# Nanobody edits at a cupin surface

The site on this cupin from Turicibacter poses a mixed chemical problem. Oily side chains, which shed water when covered, lie among polar groups that need hydrogen-bond partners if they are buried. A binder has to accommodate both.

Target: MSEQNQFYKLKSLNEAQRVIASNSKFRTVYFKFDVGRGLPKHSHNGYATIYVIKGEIGMSFSDGQSYELLTGDFLSFDARVEHDVLATLESEILVTISESLD

Starting nanobody (VHH): QVQLQESGGGSVQAGGSLRLSCVASGSGFRFYIMDWYRQAPGKQRELVAGIFADGNAYYGDFVKGRFTISRDNAKNTVYLQMDSLKPEDTAVYYCAAKNILSLSRDGAYWGHGTQVTVSS

Every structure here is computed, and every change in binding reflects a prediction of the interface, not a measurement. Residues are numbered sequentially along each chain, not by an antibody scheme. All edits are in the nanobody, and each design is compared with the current lead, initially the starting sequence.

## 1. Positions 30 and 101

With R to N at position 30 (CDR1) and L to G at position 101 (CDR3), predicted binding is reduced. N30 keeps a backbone hydrogen bond to target Q17 but loses arginine's other bonds to target A16 and Q17. L101 rests against target F31, L39, H42 and V95, whereas glycine offers only a backbone bond to target H44. Uncovering that largely oily patch is a plausible cost.

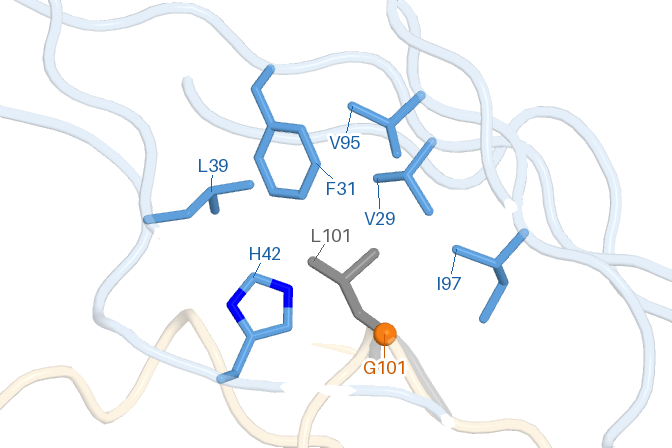
L to G at position 101 near target F31, L39, H42 and V95, with the old side chain gray, the new residue orange and target residues blue. Here and below, any dashes link polar atoms that lie close in one sampled model; some don't hold up in repeat predictions, and the text doesn't count them.

## 2. Positions 101 and 104

The calculation strongly disfavors L to Y at position 101 with S to G at position 104. No reliable pose emerges. Tyrosine may be too bulky for leucine's place, while S104 only grazes target S100 in the lead.

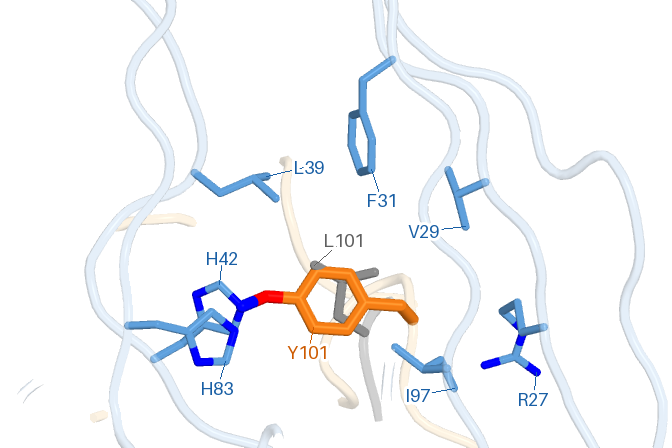
L to Y at position 101, with target F31, L39 and H42.

## 3. Positions 30 and 31

R to D at position 30 and F to S at position 31 sharply reduce predicted binding. The complex cannot be placed with confidence. In the lead, binder F31 lies against target F31, L39 and P40, a surface that serine is probably too small and polar to cover. The charge reversal at 30 may also contribute.

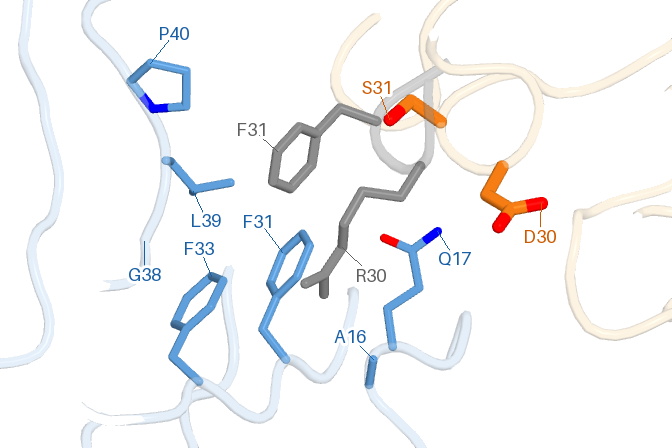
R to D at position 30 and F to S at position 31, with target Q17, F31, L39 and P40.

## 4. Positions 31 and 52

Combining F to Q at position 31 with F to Y at position 52 (CDR2) is heavily disfavored by the calculation. The binding geometry becomes uncertain. Both edits add polarity to packing positions, with binder F52 originally against target V19 and R27, so either could be responsible.

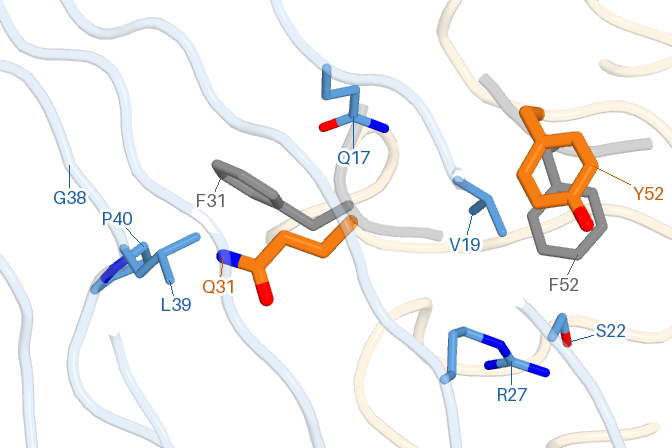
F to Q at position 31 and F to Y at position 52, with target V19, R27, L39 and P40.

## 5. Positions 102 and 103

For S to F at position 102 and L to K at position 103, predicted binding falls steeply. No dependable pose results. In the lead, the backbone of S102 bonds to target R27, and L103 nestles against target F26, R27, I97 and E99. A ring might crowd that bond, and lysine's charge could be costly to bury.

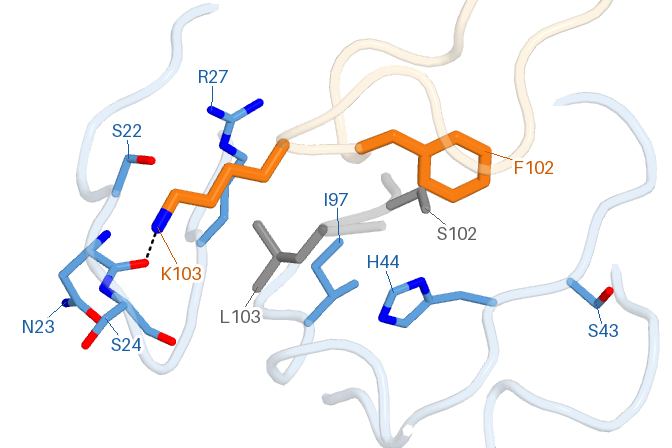
S to F at position 102 and L to K at position 103, with target R27, H44 and I97.

## 6. Positions 99 and 103

N to F at position 99 with L to M at position 103 is favored by the calculation. N99 hardly reaches target R27, but F99 packs against target P40 and H42. Flexible M103 keeps leucine's partners and adds target H44. Binder L101 also gains target V29, while R30 loses one bond to target Q17. Broader packing probably explains the gain, and this design becomes the current lead.

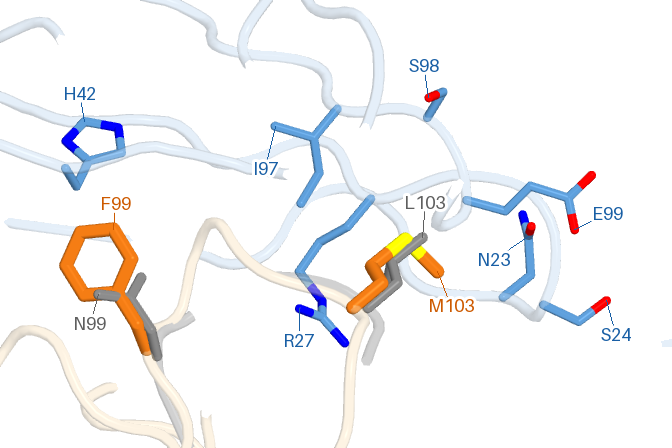
N to F at position 99 and L to M at position 103, with target R27, H42, I97 and E99.

## 7. Positions 101 and 103

After L to Y at position 101 and M to S at position 103, predicted binding is greatly reduced. As with the earlier tyrosine, no trustworthy pose appears. L101 and M103 both touch target I97 in the lead, so enlarging one and shrinking the other may disrupt a shared surface.

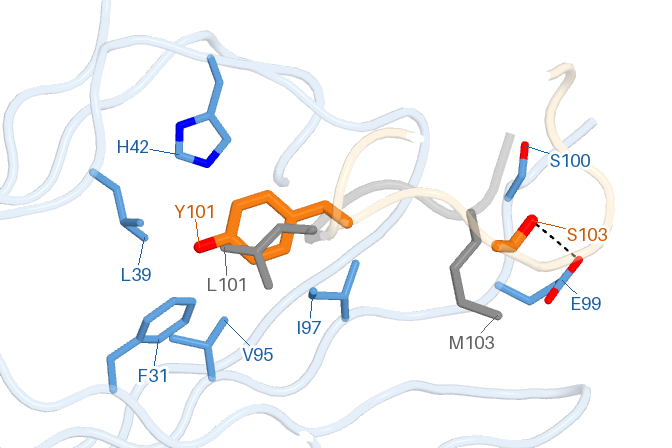
L to Y at position 101 and M to S at position 103, with target F31, L39, I97 and E99.

## 8. Positions 33 and 101

The calculation weighs heavily against I to P at position 33 with L to N at position 101. The pose is unresolved. Asparagine is near leucine's size but would put an amide against target V29, L39 and V95. I33 only brushes target R27, though proline could distort the nanobody's backbone.

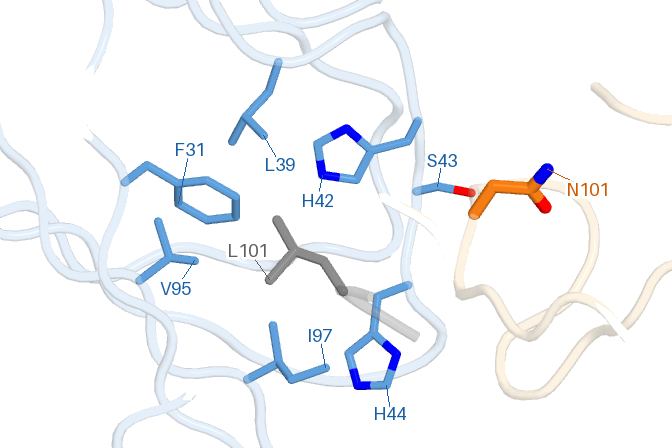
L to N at position 101, laid onto the earlier design's pose, with target F31, L39, V95 and I97.

## 9. Positions 100 and 104

I to E at position 100 and S to I at position 104 reduce predicted binding. E100 keeps the backbone bond to target R27 and the packing on target V29, but trades contact with target F31 for a bond to target Q17. Binder R30 loses its backbone bond to that glutamine, and I104 finds no steady partner. New contacts from binder D106 to target H44 and binder F52 to target S22 apparently do not compensate.

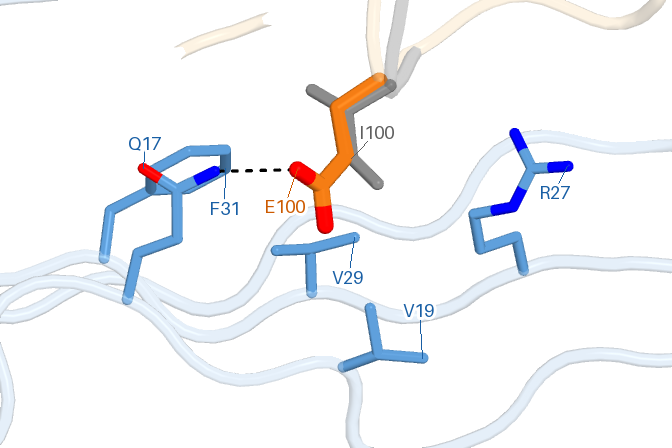
I to E at position 100, with target Q17, R27, V29 and F31.

## 10. Positions 31 and 100

With F to V at position 31 and I to L at position 100, predicted binding drops substantially. The lead's ring covers target F31, F33, L39 and P40, whereas valine merely skims target Q17 and L39. Binder F99 also loses target P40, and L101 loses target H42. L100 retains isoleucine's contacts and adds target Q17, so the missing ring is the likelier cause.

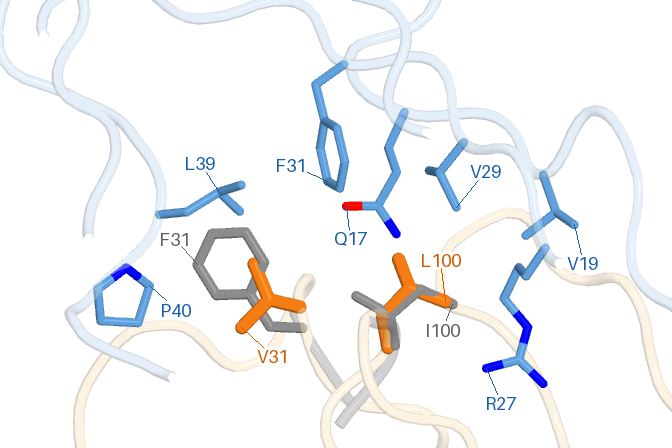
F to V at position 31 and I to L at position 100, with target V29, F31, L39 and P40.

## 11. Positions 31 and 100

F to S at position 31 with I to W at position 100 is strongly disfavored by the calculation. It yields no convincing pose. The ring at 31 is again absent, and tryptophan may overfill the space beside target V29.

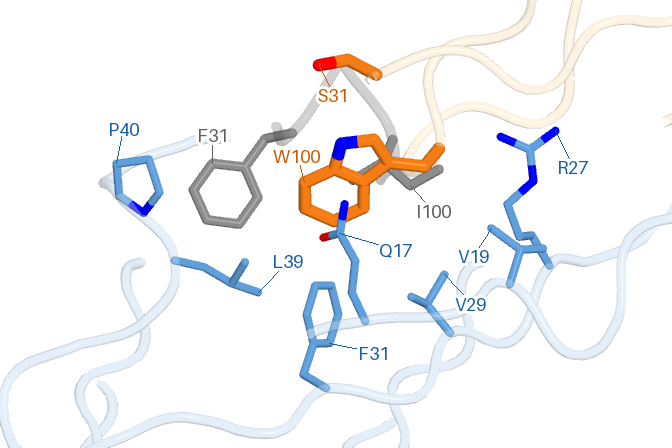
F to S at position 31 and I to W at position 100, with target V29, F31, L39 and P40.

## 12. Positions 56 and 102

Predicted binding is improved by N to Q at position 56 and S to T at position 102. N56 has no lasting target contact, but glutamine, one carbon longer, bonds to the backbone of target V19. T102 preserves the backbone bond to target R27. The added reach is a reasonable explanation, though threonine may help too. Both edits enter the current lead.

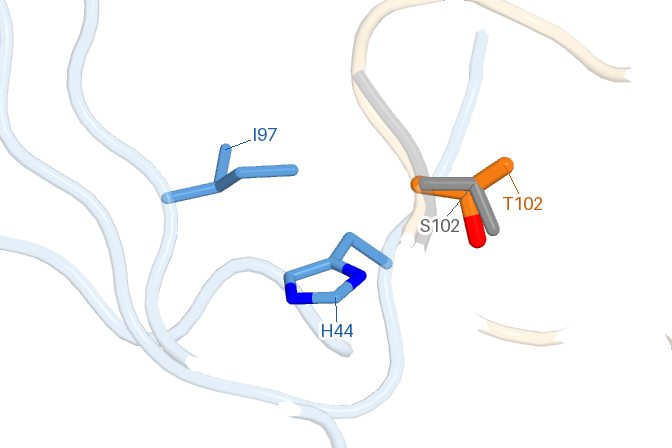
S to T at position 102, with target H44 and I97.

## 13. Positions 33 and 100

I to V at position 33 and I to A at position 100 bring a large reduction in predicted binding. A100 still bonds to target R27 through its backbone but no longer covers target V29 and F31. V33 loses a marginal touch on target R27, and binder R30 loses its backbone bond to target Q17. Alanine probably leaves too much oily surface unfilled.

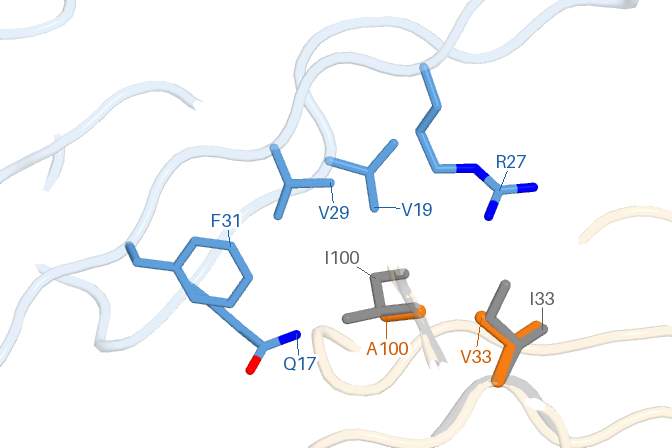
I to A at position 100 and I to V at position 33, with target R27, V29 and F31.

## 14. Positions 56 and 103

The calculation disfavors Q to R at position 56 with M to L at position 103. Arginine gives up the bond to target V19 for glancing contacts with target Q6, V19 and S22. Leucine loses target H44. Each edit removes a contact gained earlier, and their costs cannot be separated.

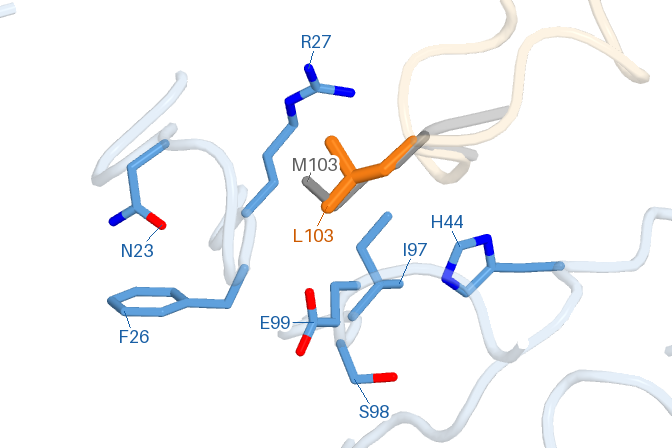
M to L at position 103, with target F26, R27, H44 and I97.

## 15. Positions 30 and 98

With R to S at position 30 and K to H at position 98, predicted binding improves. R30 sits near the similarly charged target R37. Serine removes that pairing and keeps the backbone bond to target Q17, so relief of repulsion may explain the gain. Neither residue at 98 steadily touches the target, although an indirect effect is possible. This design becomes the current lead.

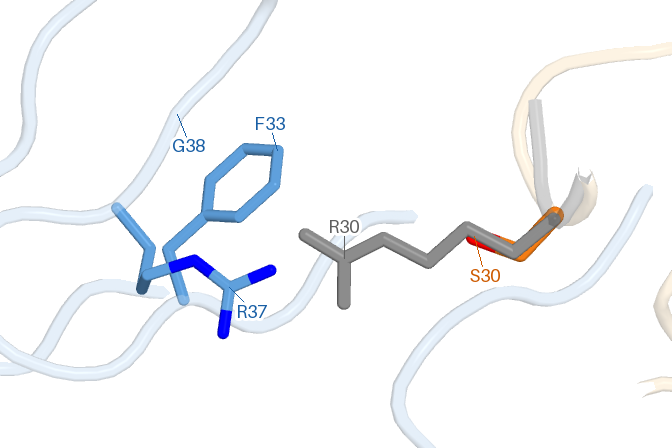
R to S at position 30, with target F33, R37 and G38.

## 16. Positions 56 and 100

Q to E at position 56 with I to V at position 100 is disfavored by the calculation. E56 loses the backbone bond to target V19, perhaps because glutamate lacks glutamine's hydrogen-bond donor. V100 keeps its backbone bond to target R27, but its packing shifts from target R27 and V29 to target F31.

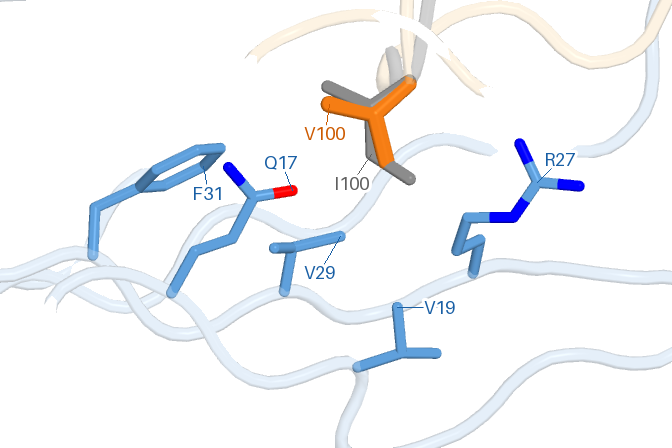
Q to E at position 56 is part of this design, and the view shows I to V at position 100 with target R27, V29 and F31.

## What the predictions favor

The best overall is design 15, which carries S30, Q56, H98, F99, T102 and M103. Its modelled interface is confident, and its predicted binding is greatly improved over the start.

Final sequence: QVQLQESGGGSVQAGGSLRLSCVASGSGFSFYIMDWYRQAPGKQRELVAGIFADGQAYYGDFVKGRFTISRDNAKNTVYLQMDSLKPEDTAVYYCAAHFILTMSRDGAYWGHGTQVTVSS

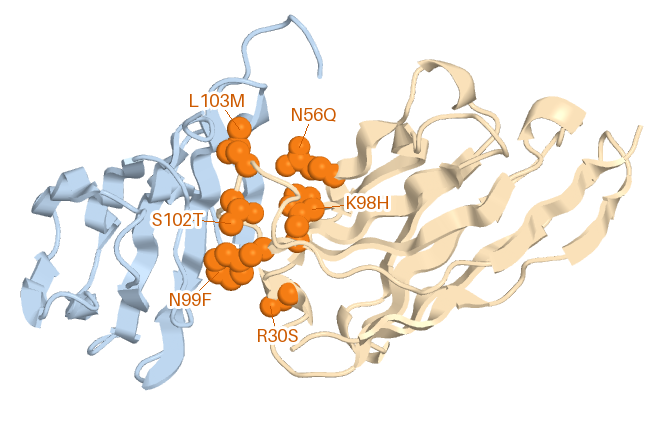
The final complex, with the target pale blue, the nanobody pale orange and side chains that differ from the start as orange spheres.

Because edits come in pairs, preferences at single positions are inferences. The predictions favor a hydrophobic center with closely matched shapes: an aromatic ring at binder 31 over target F31, F33, L39 and P40, isoleucine at 100 beside target V29, and leucine at 101 against target V29, F31, L39, H42, V95 and I97. Binder F99 and M103 extend this packing toward target P40, H42 and H44, while binder F52 covers target V19 and R27.

Around that center, the favored design relies on hydrogen bonds involving backbone. The main chain at binder 100 and 102 bonds to target R27, with a small side chain at 102. Binder D54 and a neutral Q56 reach the backbone of target V19, and a small, uncharged S30 bonds through its backbone to target Q17.

The predictions suggest avoiding loss of the ring at 31, resizing or adding polarity at 100 and 101, small or charged residues at 103, charge at 56, and positive charge near target R37.